Nanobody mutations against a HicA family toxin

The starting design is a nanobody of 113 residues, modelled on a type II toxin-antitoxin system HicA family toxin from an uncultured Fenollaria species. Every structure and every effect on binding described here comes from computation, with none measured in the laboratory.

Target sequence: MSKKDKLIKKLRNQPNGMSPEEMEQILVYIGYEFRNQVGSHRHFVRIVNGRQHRFDLLMNKNPVKRYLVDDLLEIIEGE

Starting nanobody: QVQLQESGGGLVQAGGSLRLSCAASGNTSIIYSMGWYRQAPGKEREFVAAISRAGYADYADSVKGRFTISRDNAKNTVYLQMNSLKPEDTAVYYCASGTTGYWGQGTQVTVSS

Folding the sequences together gives this model.
Amino acid sequence: MSKKDKLIKKLRNQPNGMSPEEMEQILVYIGYEFRNQVGSHRHFVRIVNGRQHRFDLLMNKNPVKRYLVDDLLEIIEGE
Amino acid sequence: QVQLQESGGGLVQAGGSLRLSCAASGNTSIIYSMGWYRQAPGKEREFVAAISRAGYADYADSVKGRFTISRDNAKNTVYLQMNSLKPEDTAVYYCASGTTGYWGQGTQVTVSS
């Protein structure tokens, strides 16, 4: 099982235990690129069907807030 | 495109309450979580509250116990019930489509002492 697959499995099975760094690793694995940071918010973008899709990750909470995990899960499952 | 429209802002005395609404329209199938941020003059935008499509709510520490976020998925609308308001809650409140980068135009909330 790859590192990517292990992290995504953790995301599904331990949604309240994800660190900002783990969330960022998943974002990069699925094609997001870091664009900029405003305060504690790191902004990521990927191109899907010619259109920018953004992800705004709050870096100053560990574990990350559950809504961030739920959004990332929905993005992954929509692929 | 997604459009977000806030309503419910205004002037209120300290200790009072307001209820904000944000209706989403357009291609709402790409909206997952929805939430609220606020920005006071001279300060950075800060997270207030967000709620996932499944109903999990998250709050900033500064508003826990005073603010409640809820959503009506059938109407693509989120609500922010703000109780026990303080002058430091004065800000423009922005609705946001969670992490996908759509923002409303903002609604002013002013809490007088």

Residues are numbered sequentially along each chain, without an antibody numbering scheme. The nanobody sits mainly on a target helix that runs from basic Arg66 and aromatic Tyr67 to acidic Asp70, Asp71 and Glu74. CDR1 lies over Tyr67, Asp71, Glu74 and Ile75. CDR2 stretches from the loop residue Lys65 to Glu74, the framework's Phe47 rests against Lys65 and Tyr67, and CDR3 reaches a neighboring target strand at Phe55 and Asp56.

Each round makes a mutation in the working design, the best one so far, and is compared with it. Mutations are always in the nanobody.

Round 1. What happens when Tyr32, a CDR1 residue resting on the target's Asp71, Glu74 and Ile75, is mutated to Asp? Prediction: The mutation is expected to destabilize the complex and is dropped. No reliable binding arrangement emerges. A likely reason is that Asp removes a broad packing surface while bringing negative charge close to the target's carboxylates.

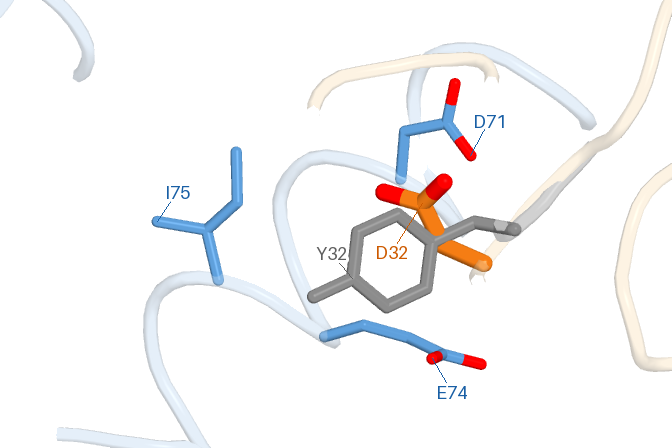
Tyr32 to Asp beside Asp71, Glu74 and Ile75, with the old side chain gray, the new one orange and target residues blue. Here and below, any dashes link polar atoms that lie close in one sampled model; the text follows the consensus of the predictions, so the two can differ.

Round 2. How does Tyr32 to Ile fare on that same patch of the target, Asp71, Glu74 and Ile75? Prediction: Computed stability is about the same, and Tyr stays. Ile covers the same residues, although the nanobody's Ser52 loses its hydrogen bond to the target's Asp70. This suggests that an uncharged side chain of suitable shape can serve here without an aromatic ring.

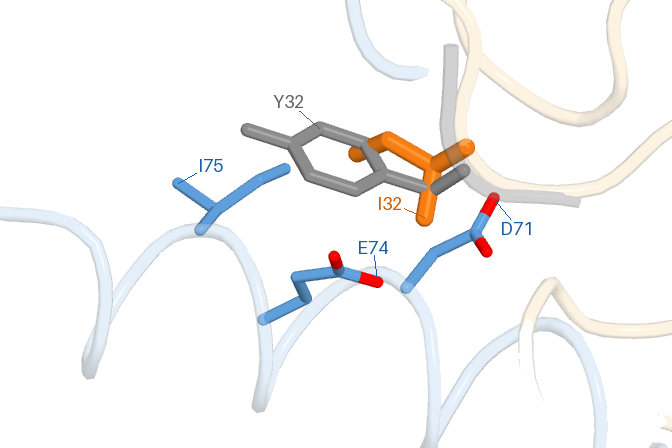
Tyr32 to Ile, with the target's Asp71, Glu74 and Ile75.

Round 3. Thr99 in CDR3 contacts the target's Phe55, pairs backbone to backbone with Asp56, and packs against and hydrogen bonds to Asp71. What does Thr99 to Arg do? Prediction: It is predicted to destabilize the complex, so Thr is retained. The variant cannot be placed on the target with confidence. Despite the acidic neighbors, Arg may be too long for a spot where the loop runs close to the target's backbone.

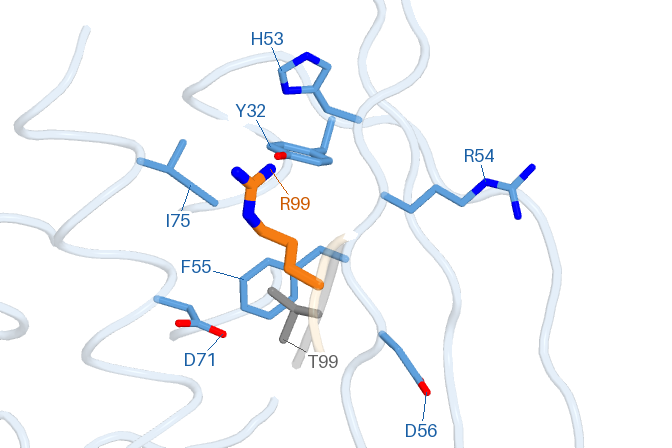
Thr99 to Arg among the target's Tyr32, His53, Arg54, Phe55, Asp56, Asp71 and Ile75.

Round 4. Asp58 in CDR2 lies against the target's Lys65 and Tyr67 and hydrogen bonds to the backbone of Arg66 and Tyr67. What follows from Asp58 to Tyr? Prediction: Modelled stability is essentially unchanged, and Asp remains. The nanobody shifts, with Tyr58 lying on Arg66, Tyr67 and Asp70 and hydrogen bonding to Asp70. Its Ile30 and Tyr102 reach the target's His53 and Arg54, respectively, while Ser33 leaves Tyr67 and Ser52 leaves Asp70. The gains and losses seem to cancel.

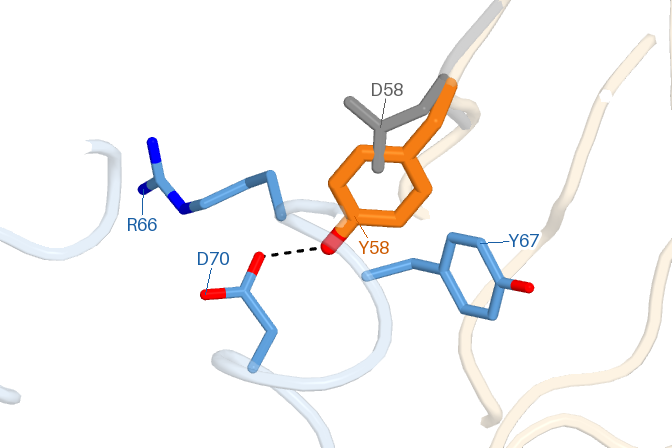
Asp58 to Tyr near the target's Arg66, Tyr67 and Asp70, with the old binder laid onto the new pose.

Round 5. Tyr56 in CDR2 leans on the target's Arg66. What is the effect of Tyr56 to Gly, which removes the side chain? Prediction: The complex is expected to be about as stable as before, and the mutation is not adopted. Gly only grazes the target's Tyr67 and Asp70. The ring's contact with Arg66 apparently contributes little overall.

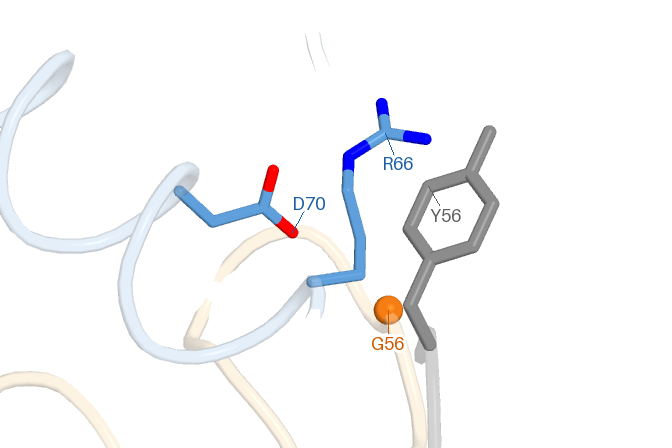
Tyr56 to Gly, with the target's Arg66 and Asp70.

Round 6. Tyr102 in CDR3 makes no consistent contact with the target. What comes of Tyr102 to Arg? Prediction: This mutation is predicted to stabilize the complex greatly, and it enters the working design. Arg102 has no lasting target contact either, but the loop's bonding changes. The nanobody's Gly98 takes over the backbone pairing with the target's Asp56 from Thr99, which also gives up its Phe55 contact and a hydrogen bond to Asp71. CDR3 may sit more favorably along the strand this way, though the contacts do not explain so large a gain.

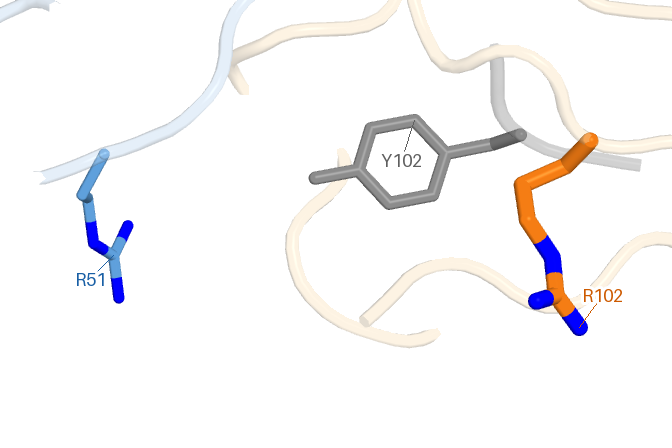
Tyr102 to Arg, shown with the target's Arg51.

Round 7. Ala54 in CDR2 just brushes the target's Glu74. How does the complex respond to Ala54 to Arg? Prediction: The computed effect is stabilizing, and Arg54 is carried forward. It lies along Glu74 and forms salt bridges with Glu74 and Glu77. A long, positive side chain plausibly suits this acidic end of the helix, although the result does not show how much the salt bridges themselves contribute.

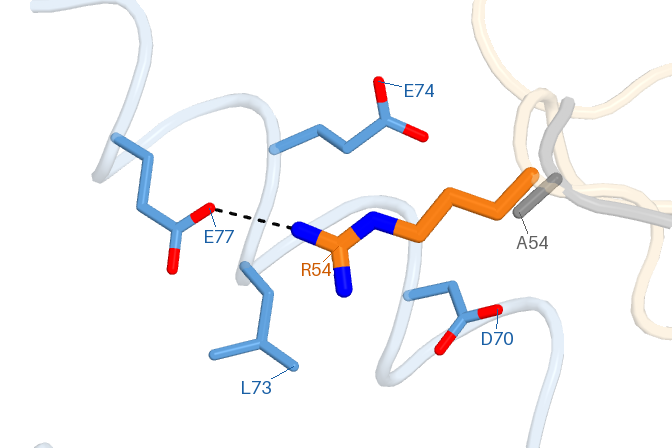
Ala54 to Arg beside the target's Asp70, Leu73, Glu74 and Glu77.

Round 8. With the nanobody's Arg54 now salt-bridged to the target's Glu74 and Glu77, what does Arg54 to Ser do? Prediction: Little change in stability is expected, and the working design keeps Arg. Ser makes only glancing contact with the target's Asp70 and Glu74. The salt bridges therefore seem dispensable in this setting, perhaps because exposed charges interact almost as well with water. The contacts leave open why Ser matches Arg when Ala does not.

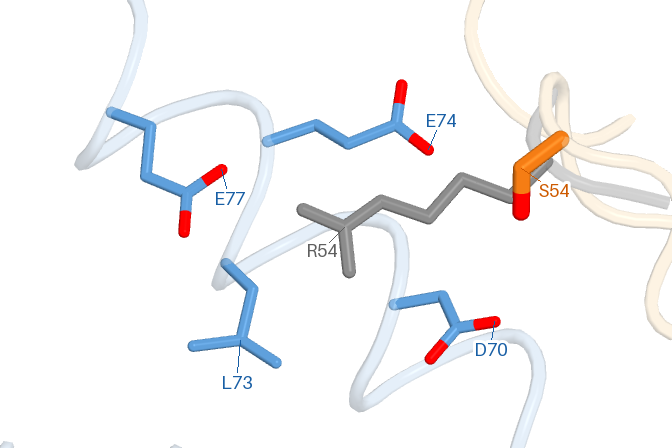
Arg54 to Ser, with the target's Asp70, Leu73, Glu74 and Glu77.

Round 9. Tyr56 still rests on the target's Arg66. What about Tyr56 to Asn? Prediction: Asn is predicted to stabilize the complex and joins the working design. It keeps contact with Arg66 and also meets Asp70, to which it hydrogen bonds. Nearby, the nanobody's Arg54 settles against the target's Asp70 and Leu73, while Arg53 loses its salt bridge to Glu74. Since Gly makes no difference here, the benefit probably comes from what the short amide adds, more than from removing the ring.

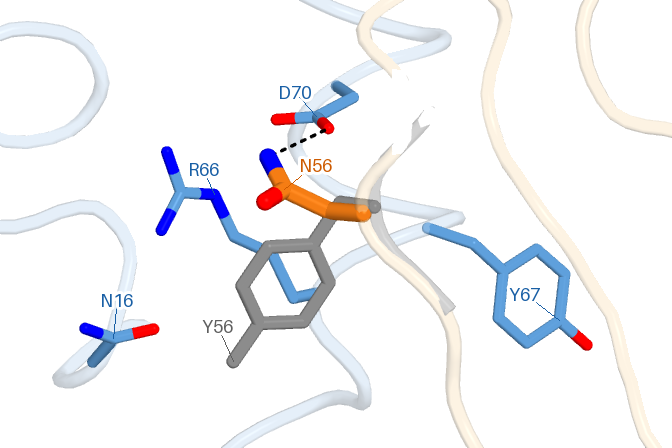
Tyr56 to Asn among the target's Asn16, Arg66, Tyr67 and Asp70.

Round 10. Asp58 now contacts the target's Lys65, Arg66 and Tyr67 and retains its hydrogen bonds to their stretch of backbone. What if Asp58 is mutated to Arg? Prediction: The complex is severely destabilized in the model, and Asp stays. No dependable placement of the nanobody is found. Arg cannot accept hydrogen bonds from backbone NH groups as Asp can, and its positive charge is probably repelled by Lys65 and Arg66.

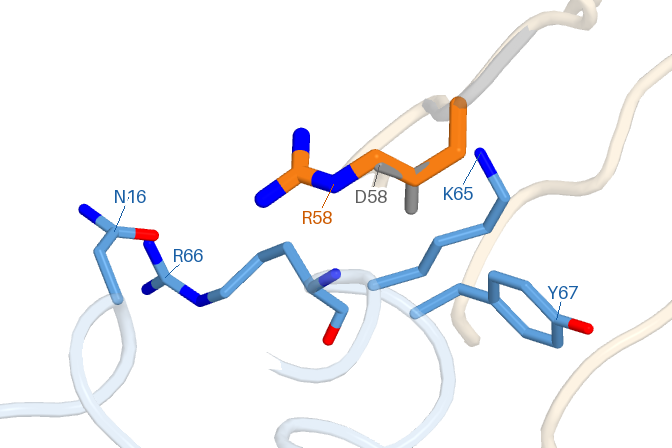
Asp58 to Arg near the target's Asn16, Lys65, Arg66 and Tyr67, with the variant laid onto the earlier design's pose.

Round 11. Arg53 in CDR2 now only skims the target's Glu74. What results from Arg53 to Met? Prediction: The modelled effect is neutral, and Arg is left in place. Met has no persistent contact with the target, while the nanobody's Thr99 gains one with Asp71. With Arg54 engaging Glu74, the charge at position 53 appears to add little.

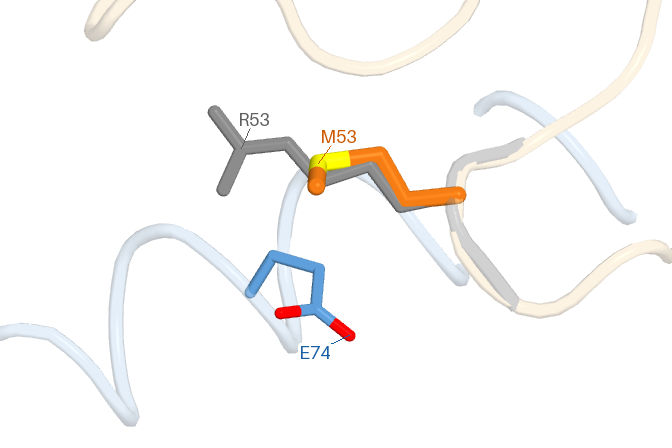
Arg53 to Met, with the target's Glu74.

Round 12. Tyr32 continues to cover the target's Asp71, Glu74 and Ile75. How does Tyr32 to Trp compare? Prediction: The larger ring is expected to destabilize the complex and is set aside. Trp touches the same residues, and the nanobody's Thr99 gains contact with Asp71, so no missing contact accounts for the result. The bulkier indole may fit the helix surface less well.

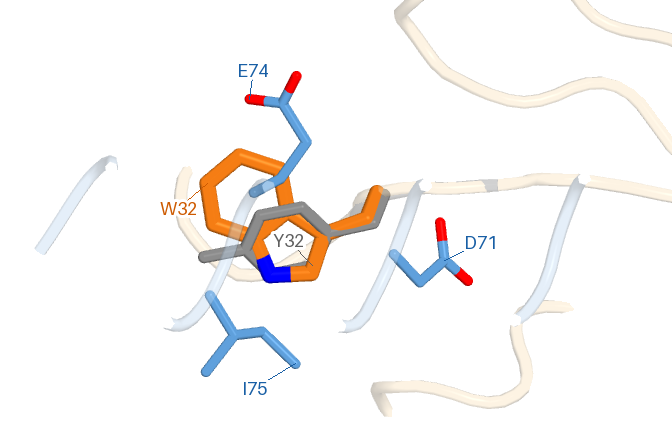
Tyr32 to Trp against the target's Asp71, Glu74 and Ile75.

Round 13. The nanobody's Arg54 now lies on the target's Asp70 and Leu73 as well as forming salt bridges with Glu74 and Glu77. What happens with Arg54 to Asn? Prediction: Destabilization is the computed result, so Arg remains. Asn scarcely reaches Asp70 and Glu74, and the nanobody's Arg53 regains its salt bridge to Glu74 without making up the difference. Because Ser is tolerated in round 8, lost charge is an incomplete explanation. The packing that Arg has acquired since then may make it harder to replace.

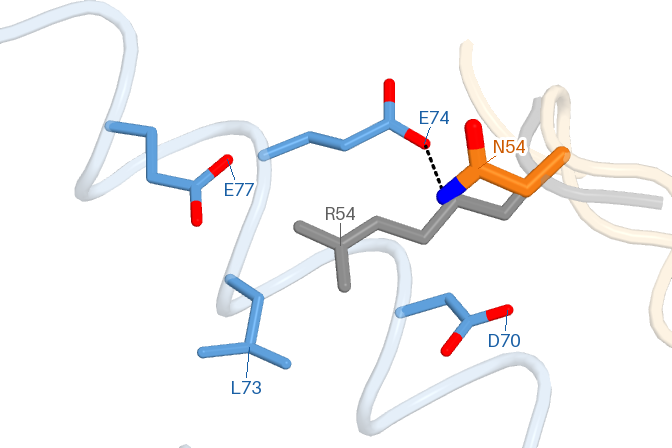
Arg54 to Asn beside the target's Asp70, Leu73, Glu74 and Glu77.

Round 14. What does Tyr32 to Val do where the ring meets the target's Asp71, Glu74 and Ile75? Prediction: Val is predicted to destabilize the complex sharply, and Tyr is kept. It touches Asp71 and Glu74 but falls short of Ile75. The nanobody's Ser33 also loses contact with Tyr67, while Arg53 recovers its salt bridge to Glu74. Reaching the nonpolar Ile75 may matter, since the slightly longer Ile does so and is tolerated in an earlier working design. Trp shows that reach alone is insufficient.

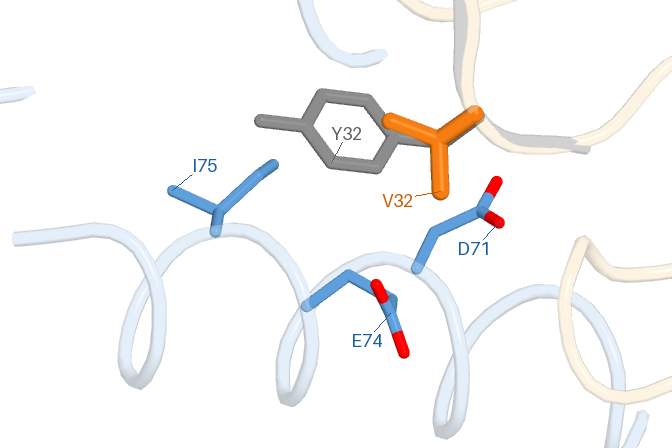
Tyr32 to Val, with the target's Asp71, Glu74 and Ile75.

Round 15. Tyr59 in CDR2 is now only in faint contact with the target's Lys65. What is the effect of Tyr59 to Phe? Prediction: Expected stability holds level, and the working design is unchanged. Phe makes the same marginal contact, suggesting that the hydroxyl group has little role at the interface.

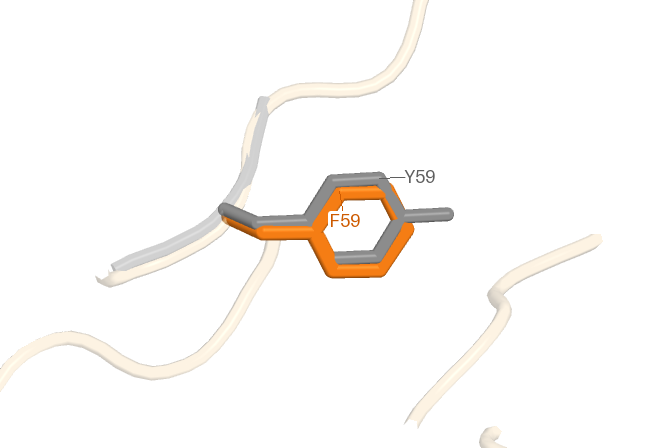
Tyr59 to Phe, with no target residue close enough to be drawn.

Round 16. Ser33 in CDR1 sits against the target's Tyr67 and hydrogen bonds to Asp71 through both its backbone and its side chain. How does Ser33 to Leu fare? Prediction: The mutation heavily destabilizes the modelled complex and is discarded. Leu contacts Tyr67 and Asp71 and keeps the backbone bond, but has no hydroxyl to offer. The nanobody's Tyr32, Tyr37 and Phe47 lose contact with the target's Asp71, His41 and Lys65, respectively. New contacts from its Arg53 to Glu74 and Thr99 to His53, and a salt bridge from Asp58 to Lys65, do not compensate. Leu probably crowds a tight site and leaves Asp71 short of a polar partner.

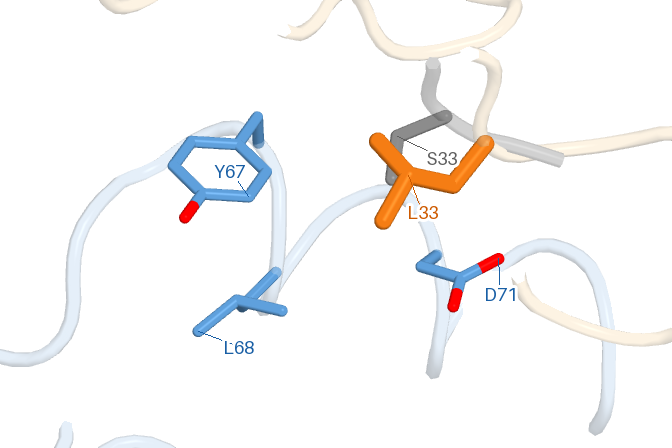
Ser33 to Leu beside the target's Tyr67, Leu68 and Asp71.

Round 17. Asp58 lies on the target's Lys65, Arg66 and Tyr67 and hydrogen bonds to the backbone of Arg66 and Tyr67. What does Asp58 to Asn do? Prediction: No clear change in stability is computed, and Asp stays. Asn preserves the backbone bonds and the packing on Lys65 and Tyr67, though its packing on Arg66 lapses, as does the contact of the nanobody's Tyr37 with the target's His41. Negative charge seems unnecessary here when an amide oxygen can accept the same bonds.

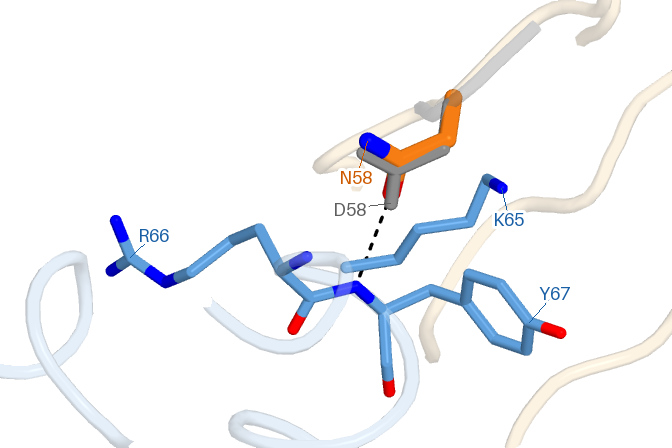
Asp58 to Asn, with the target's Lys65, Arg66 and Tyr67.

The best design overall is the one from round 9, carrying Tyr102 to Arg, Ala54 to Arg and Tyr56 to Asn. It is predicted to form a far more stable complex than the starting nanobody, with a confidently modelled interface.

Final nanobody: QVQLQESGGGLVQAGGSLRLSCAASGNTSIIYSMGWYRQAPGKEREFVAAISRRGNADYADSVKGRFTISRDNAKNTVYLQMNSLKPEDTAVYYCASGTTGRWGQGTQVTVSS

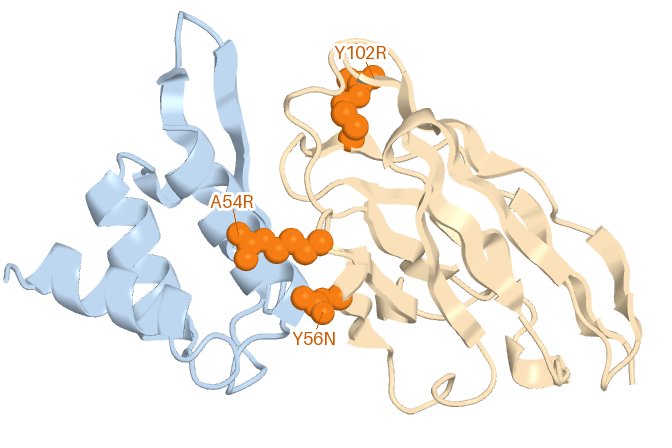
The whole final complex, with the target pale blue, the nanobody pale orange and the side chains that differ from the start as orange spheres.

What does this target want from a binder? The predictions favor a close fit along its helix. Nanobody position 33 suits a small hydrogen bond donor, Ser, facing the target's Asp71. Position 32 suits an uncharged side chain that reaches Ile75 without excess bulk: Tyr, or Ile in the setting where it is tried. Phe47, Ala50 and Ser52 also surround the target's Tyr67, though they are untested.

In CDR2, the predictions favor Asn56 bonding to the target's Asp70, and Asp or Asn at 58 bonding to the backbone of Arg66 and Tyr67, with Tyr tolerated through a shifted pose. Arg at 54 suits the target's Glu74 and Glu77, although Ser matches it in an earlier design. Positions 53 and 59 accept the replacements tried. In CDR3, Gly98 and Thr99 pair with the backbone of the target's Asp56 and Arg54, and Arg102 is favored, apparently for an indirect reason.

The choices predicted to weaken binding, and so to avoid, are Asp, Val or Trp at 32, Leu at 33, Asn at 54, Arg at 58 beside the target's basic residues, and Arg at 99 where the chains run close together.